Side-chain replacements in a minibinder against a Burkholderia immunity protein

An aspartate flanked by an arginine and a small hydrophobic patch marks the binding site on the target, the Immunity protein 43 domain-containing protein from Burkholderia. The surrounding loops carry many more acidic side chains. The binder is an 84-residue minibinder. All structures here are predicted, and every outcome is computed from them rather than measured.

Target sequence: MDIPKDQKSHDPDFDWEKFSRYVIESYGSFESPDYSFVKVNLARPKYPDVTRFLEGNYKFSEDTEPNTDVSYGYFLSGDDGDLILRVSLVGPYYYFSSLSSDGSQESPRIDFPSTDFRCLLIRRMEEVGMIFTPIEVLNRKIVFGNRPSSVYSILYCYEDEPSWIVN

Starting binder sequence: SIVPAFKSMLERQARWNKNKSEEAKQEVLDKFYELEKELNSDPDISLAEIVKKLEEHIDYVREKLGEDFAELLLENFKKMVARQ

Predicted structure:
């Protein structure tokens, strides 16, 4: 597989200090997180370069729920398949999954052949400074609000976890 | 609140699923919107009663959209309740 060098080593390469800084900046605390940043960020779009790219390449719709999400969600339709893309409000993090026809999200990955249609999305996210969150990072449990929480719930959605987030 | 979270989860799952009739998905959503109004009209309703009524709605989802759709919804709902 011909993938960029920064995508070959998922857990040792993830900058947990930077992650912790973004969590504190957004939530104020790991122990008593404050979700008020969500409404502020949704009122003032944070990543217009992402939206511009999507408009040029996909039929897409916003799929964001302020009551459960701490991310922008995008449903992307294309000739080669449908994707769900999430871009965190907490820090410059993203993931995407292929959608099965039953509406389930497949495991996130970036190890596609260089000719795969998803490689364009990966390259553009990198170009605009977004950091892919691999499944190993998403599954990491961190004490958050005095209980173990997945990185997925901290960065993306705290109520509606895909099946590949292990309890 | 658990009711807005359930609403989001149901709407999202219906939107993303392409295997089920759009008419059947809309019937399920419309029945949920009636339940939502009922739940919102009772300021004294307990969490336990809300959970029970949402589980009853999942039974209706199973009837209209089948076991596979209902089981995905139920598993996510159980996680949601456990976080309360």
């Amino acid at each position: 597989m011909d993938i960029p060098k920064d995508q070959k080593s998922h857990d040792p390469d993830f900058d947990w200090e930077k992650f912790s800084r973004y969590v504190i900046e957004s939530y104020g605390s790991f122990e008593s997180p404050d979700y008020s940043f969500v409404k502020v960020n949704l009122a003032r779009p944070k990543y217009p370069d992402v939206t511009r790219f999507l408009e040029g390449n996909y039929k897409f719709s916003e799929d964001t729920e302020p009551n459960t999400d701490v991310s922008y969600g995008y449903f992307l339709s294309g000739d080669d398949g449908d994707l769900i893309l999430r871009v965190s409000l907490v820090g410059p993090y993203y993931y995407f999954s292929s959608l099965s026809s039953d509406g389930s999200q497949e495991s996130p990955r970036i190890d596609f052949p260089s000719t795969d249609f998803r490689c364009l999305l990966i390259r553009r996210m990198e170009e605009v400074g977004m950091i892919f969150t691999p499944i190993e990072v998403l599954n990491r449990k961190i004490v958050f609000g005095n209980r173990p929480s997945s990185v997925y719930s901290i960065l993306y959605c705290y109520e509606d976890e895909p099946s590949w987030i292990v309890n | 609140s658990i009711v807005p979270a359930f609403k989001s989860m149901l709407e999202r799952q219906a939107r993303w699923n392409k295997n089920k009739s759009e008419e059947a998905k809309q019937e399920v959503l419309d029945k949920f919107y009636e339940l939502e109004k009922e739940l919102n009209s009772d300021p004294d309703i307990s969490l336990a009663e809300i959970v029970k009524k949402l589980e009853e709605h999942i039974d209706y989802v199973r009837e209209k959209l089948g076991e596979d759709f209902a089981e995905l919804l139920l598993e996510n709902f159980k996680k949601m309740v456990a976080r309360q």

In the starting model, binder helix 1 presents R12, R15 and W16 to this aspartate, target D63. The following binder loop reaches target D82, S101 and D102, and helix 4 lies against target R147 and E159. This design is the first running best.

Trial 1. The replacements R12→Y, R15→Y, K18→W and N19→Q give a design far inferior to the running best by the score. Beforehand, binder R12 forms salt bridges with target D63, D69 and D160, and binder R15 with target D63. In the loop, binder K18 pairs with target D82, and binder N19 hydrogen-bonds to target S101. The variant cannot be placed reliably on the target. Exchanging three positive charges for bulky aromatic rings probably suits this acidic surface poorly, although no replacement is tested separately.

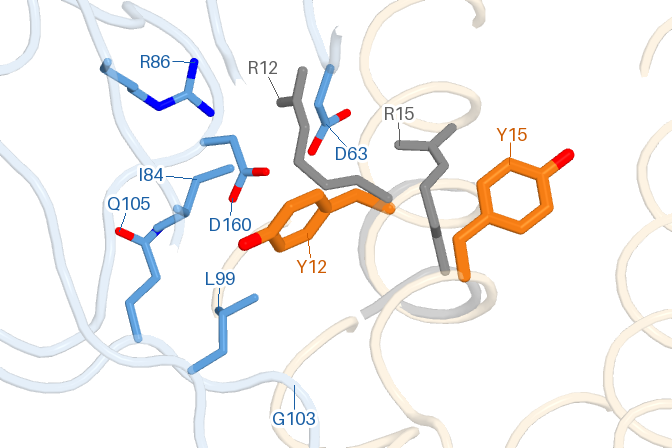
R12→Y and R15→Y are laid onto the earlier pose near target D63, R86 and D160, with old side chains in gray, new ones in orange and target residues in blue. In every panel, a dashed line is a polar contact in that particular model; the text follows the consensus of the predictions, so the two can differ.

Trial 2. Q13→R, in helix 1, is far superior by the score. The glutamine has no persistent partner, whereas the longer, positively charged arginine forms a salt bridge with target D160. Binder R12 gives up its own bridge to that aspartate and rests against target E65, which also gains a salt bridge from binder R15. In helix 4, N76 comes against target D160, while binder R83 loses some contact with target E159. The added charge plausibly lets the helix cover the acidic loops more fully. R13 is carried forward.

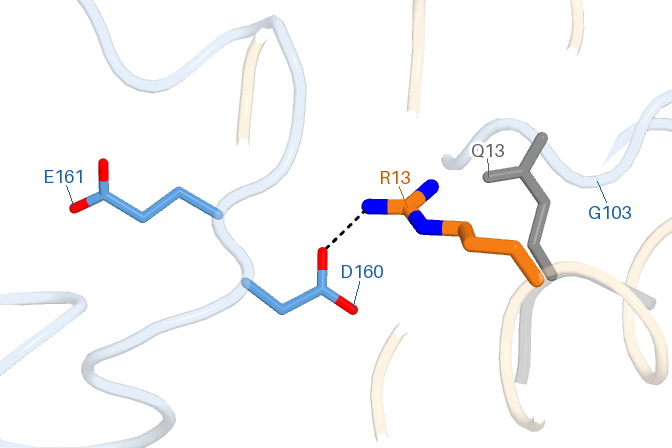
Q13→R is shown with target G103, D160 and E161.

Trial 3. With P4→Y, R12→E, K18→L and M80→H, the design is far inferior by the score and is set aside. In the running best, binder P4 and M80 touch target N67 and E159 respectively, binder R12 pairs with target D63 and D69, and binder K18 with target D82. No dependable pose emerges for the variant. A glutamate among aspartates should be repelled, and leucine cannot form a salt bridge, but the other replacements may also contribute.

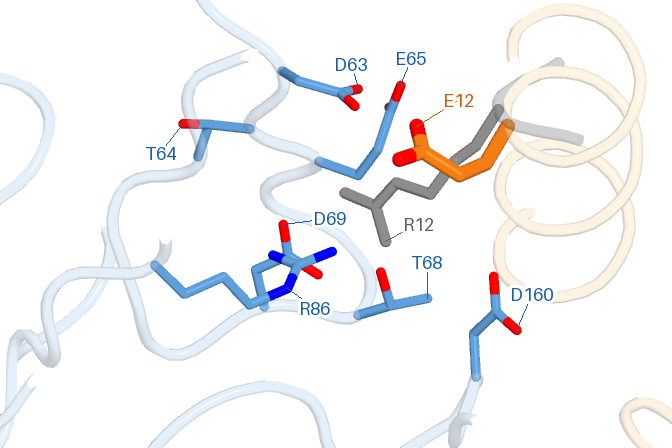
R12→E is laid onto the earlier pose among target D63, E65, D69, R86 and D160.

Trial 4. The pair N19→W and A82→G proves far inferior by the score and is not kept. In the binder loop, N19 hydrogen-bonds to target S101 through both side chain and backbone, while tryptophan only leans against it. In helix 4, the glycine loses the backbone hydrogen bond that A82 makes to target R147. Binder R12 and R15 also lose contact with target E65. A large ring may fit the polar loop badly, and glycine may loosen the helix, but these effects cannot be separated.

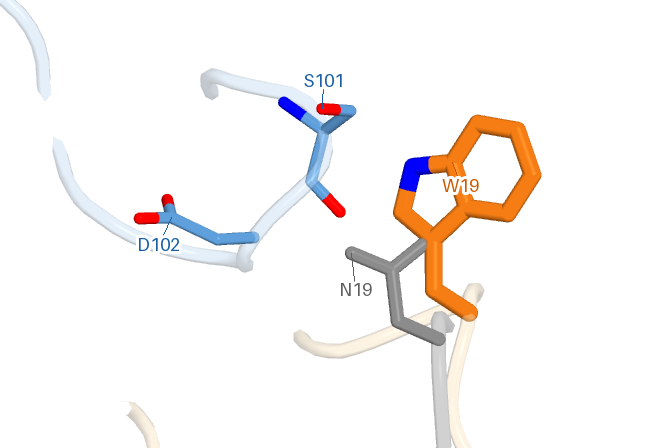
N19→W is shown beside target S101 and D102.

Trial 5. S8→E together with K79→I is far inferior by the score, so the running best stands. Binder S8, in helix 1, hydrogen-bonds to target E65, and the glutamate substitutes a close approach of two negative charges. In helix 4, the salt bridge from K79 to target E161 gives way to a glancing contact between isoleucine and target N167. Both changes make the binder more negative opposite an acidic surface, which probably explains the decline.

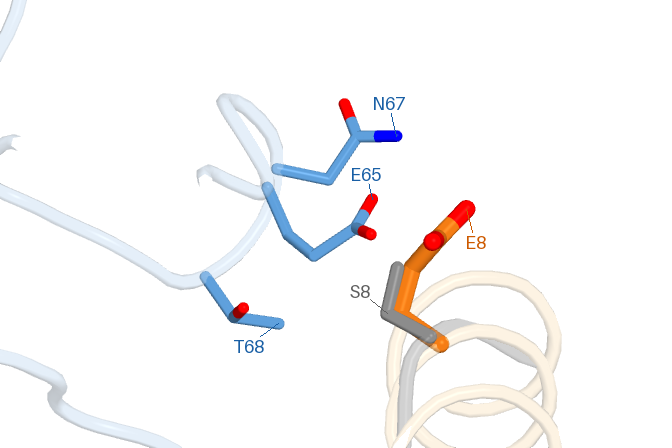
S8→E is shown with target E65, N67 and T68.

Trial 6. E11→R, in helix 1, leaves the design about level with the running best by the score. The glutamate sits near the like charge of target E65, and the arginine turns this into a salt bridge. Elsewhere, binder A82 loses its backbone hydrogen bond to target R147. The gain and loss may offset each other, or another partner may add little for a glutamate already engaged by binder S8 and R15. The variant is not adopted.

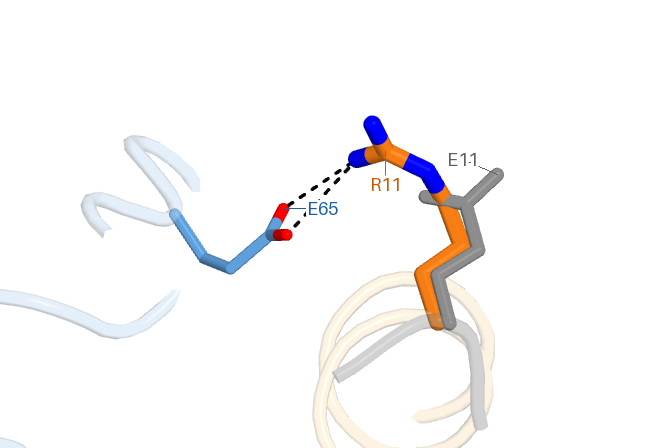
E11→R is shown opposite target E65.

Trial 7. By the score, A5→P is inferior to the running best and is dropped. The alanine, early in helix 1, sits against target E159, whereas the proline merely grazes target N67 and T68. Proline lacks a backbone amide hydrogen and restricts the chain, so placing it directly after binder P4 may alter the start of the helix as well as removing a contact.

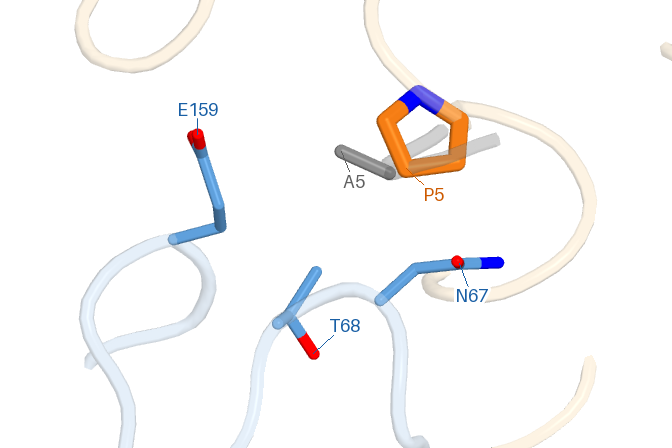
A5→P is shown with target N67, T68 and E159.

Trial 8. The combination of P4→D, A5→S, W16→Y and E75→A is superior by the score. Binder Y16 keeps the tryptophan's hydrogen bond to target D63 and its packing against target I84, L99, G103 and Q105. It adds a hydrogen bond to target R86 and a contact with target F75. Binder D4 loses the proline's contact with target N67, binder S5 still meets target E159, and binder position 75 has no lasting contact in either form. Elsewhere, binder R12 regains target D160, and binder R13 hydrogen-bonds to target Q105. The tyrosine hydroxyl, able to donate and accept hydrogen bonds, is a plausible source of the gain, but its effect is not isolated. All four replacements are carried forward.

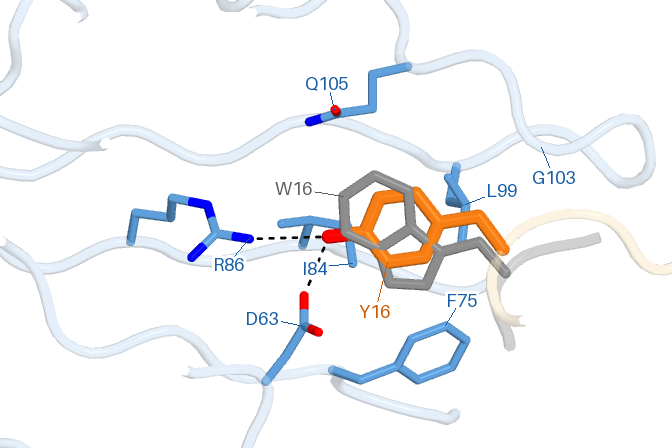
W16→Y is shown among target D63, F75, I84, R86, L99 and Q105.

Trial 9. Making E11→R and A70→V together yields a design superior by the score, which becomes the running best. Binder E11 has no stable contact in this background, and R11 forms a salt bridge with target E65. Binder position 70, in helix 4, has no regular target partner before or after. Binder N76 gains a hydrogen bond to target D160 and binder D4 reaches target N67, while the bond from binder R13 to target Q105 is among the contacts lost. Because E11→R alone makes little difference in trial 6, the gain may reflect the new background, the valine or their combination with R11.

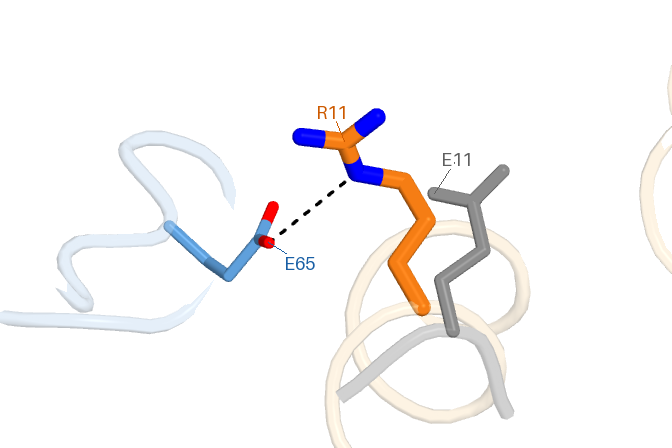
E11→R is shown next to target E65.

Trial 10. The single replacement N76→H, in helix 4, is far inferior by the score and is discarded. The asparagine lies against target D160 and hydrogen-bonds both to it and to the backbone of target E161. Histidine retains only the bond to D160. Binder K79 also loses its salt bridge with target E161, binder L72 leaves target S163, and binder N19 loses its backbone bond to target S101. The compact amide appears to fit this target loop in a way the larger ring cannot.

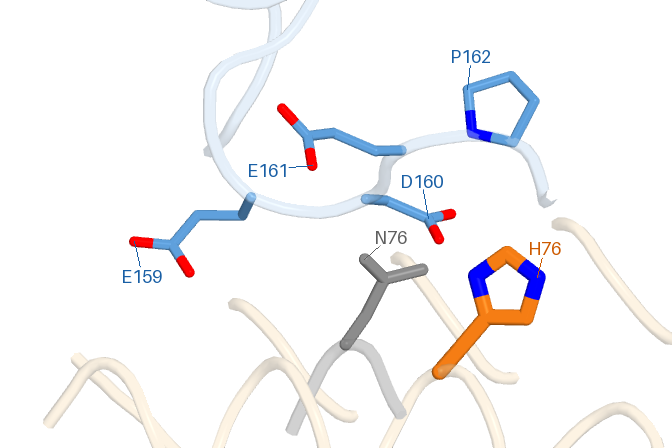
N76→H is shown against target E159, D160, E161 and P162.

Trial 11. A variant carrying S5→L and R11→K, both in helix 1, is far inferior by the score and is not retained. Leucine touches target E159 as serine does, but lysine fails to keep the arginine's salt bridge with target E65. Binder L72 also separates from target S163. Lysine's shorter reach could be responsible, as could a bulky hydrophobic group beside a carboxylate.

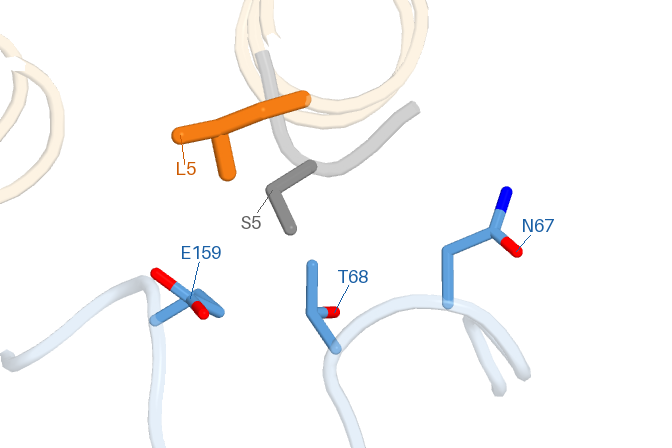
S5→L is shown with target N67, T68 and E159.

Trial 12. K79→L is roughly equal to the running best by the score, and the lysine stays. In helix 4, K79 forms a salt bridge with target E161 and a hydrogen bond with target N167. Leucine simply rests on N167, and binder N76 loses its hydrogen bond to target D160. These polar contacts thus seem dispensable, or replaceable by packing. This casts suspicion on S8→E in trial 5, although that trial uses isoleucine and an earlier background.

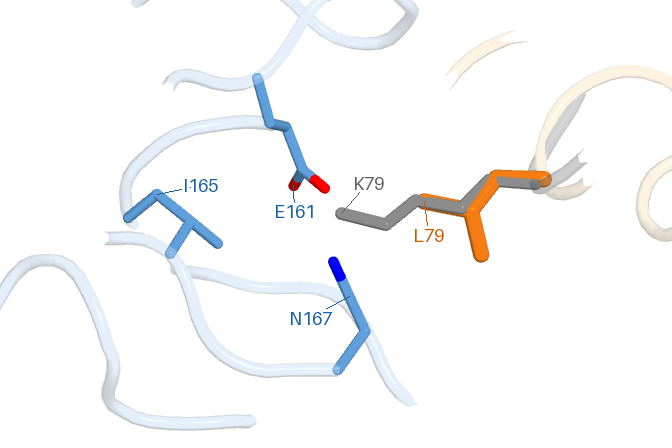
K79→L is shown near target E161, I165 and N167.

Trial 13. R12→H with R15→K makes the design far inferior by the score, and both arginines remain. Binder R12 bridges to target D63, D69 and D160 and hydrogen-bonds to the D63 backbone, while binder R15 spans target D63 and E65. The variant's placement is too uncertain to assign contacts. Histidine is shorter and mostly neutral, and lysine lacks arginine's broad guanidinium group, so together they probably cannot sustain this network.

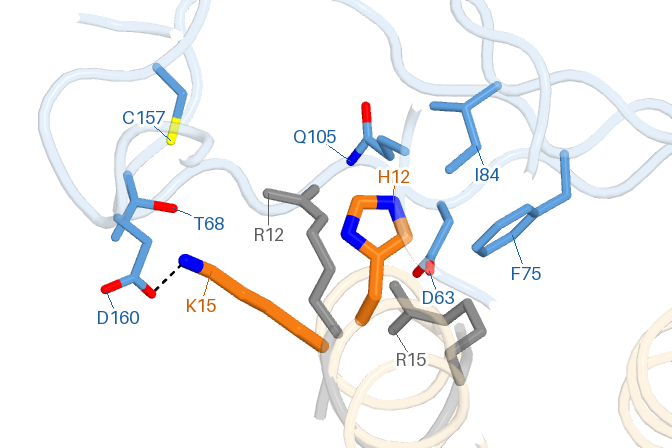
R12→H and R15→K are shown with target residues including D63, T68, I84 and D160.

Trial 14. On its own, R13→N is far inferior by the score and is rejected. It removes the binder arginine that pairs with target D160, and the prediction no longer settles on a trustworthy pose. Both neutral amides tried here, glutamine and asparagine, fall well behind arginine, which suggests that the position needs length, positive charge or both.

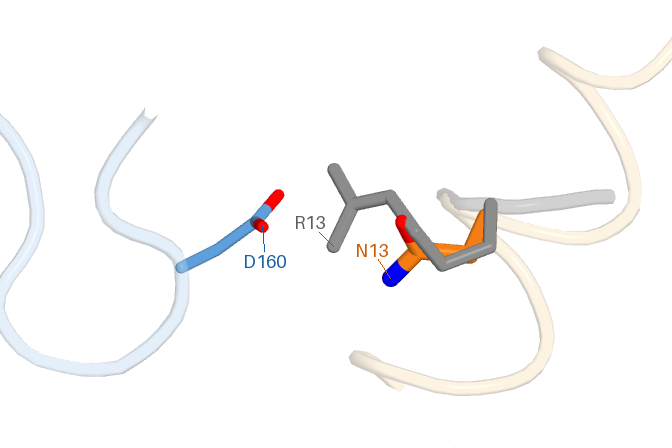
R13→N is shown opposite target D160.

Trial 15. Y16→K ranks as far inferior by the score, leaving the running best unchanged. The lysine gains a salt bridge with target D63 and still touches target L99. However, it gives up the ring's packing against target I84, G103 and Q105, and puts a positive charge beside target R86, to which the tyrosine hydrogen-bonds. This partly hydrophobic spot with mixed charges appears to suit a neutral aromatic residue, despite the acidity around it.

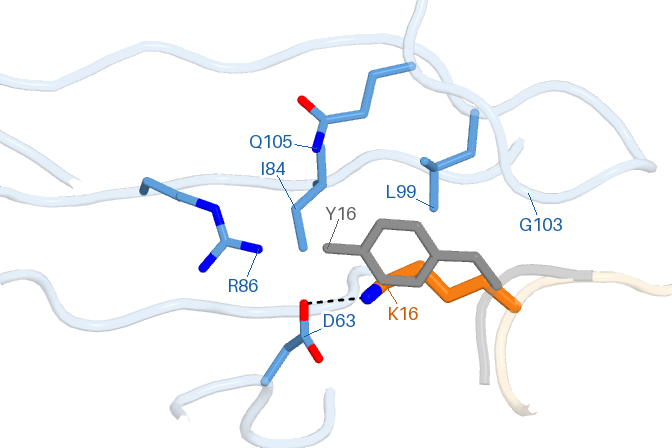
Y16→K is shown among target D63, I84, R86, L99, G103 and Q105.

The overall best is the design from trial 9, which carries P4→D, A5→S, E11→R, Q13→R, W16→Y, A70→V and E75→A. It is far superior to the starting design by the score, and its interface is predicted with confidence.

Final binder sequence: SIVDSFKSMLRRRARYNKNKSEEAKQEVLDKFYELEKELNSDPDISLAEIVKKLEEHIDYVREKLGEDFVELLLANFKKMVARQ

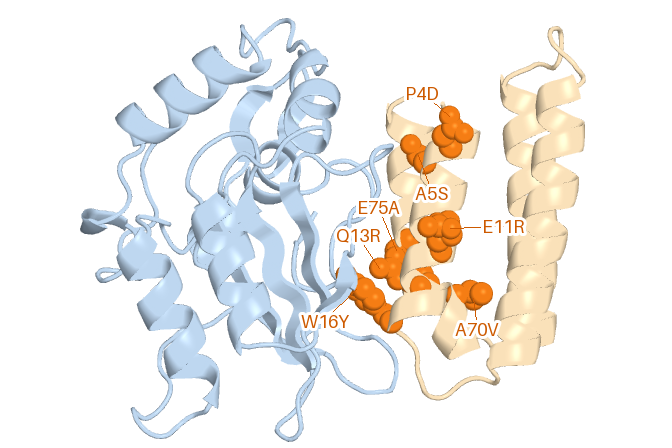
The final complex is shown with the target in pale blue, the binder in pale orange and the side chains that differ from the start as orange spheres.

Against this target, the predictions favor an arginine-rich face on binder helix 1, with positions 11, 12, 13 and 15 meeting target D63, E65, D69 and D160. The evidence is most direct for binder R13. Binder R12 and R15 are only changed in combinations, and the benefit of R11 is less certain. At binder position 16, the predictions favor an aromatic ring that can hydrogen-bond, with tyrosine covering target I84 and L99 while linking target D63 and R86.

Around this core, the favored binder has compact polar side chains: S8 at target E65, N19 at target S101 and, most clearly, N76 at target D160 and E161. It keeps K18 opposite target D82 and a small residue at binder position 5, while binder position 79 tolerates lysine or leucine. The predictions disfavor proline at binder position 5, neutral amides at 13, lysine at 16 and histidine at 76. Combined replacements also argue against acidic residues at binder positions 8 and 12 and bulky rings in the binder loop. Positive charge appears to help predicted binding where it reaches a target carboxylate without sacrificing aromatic packing.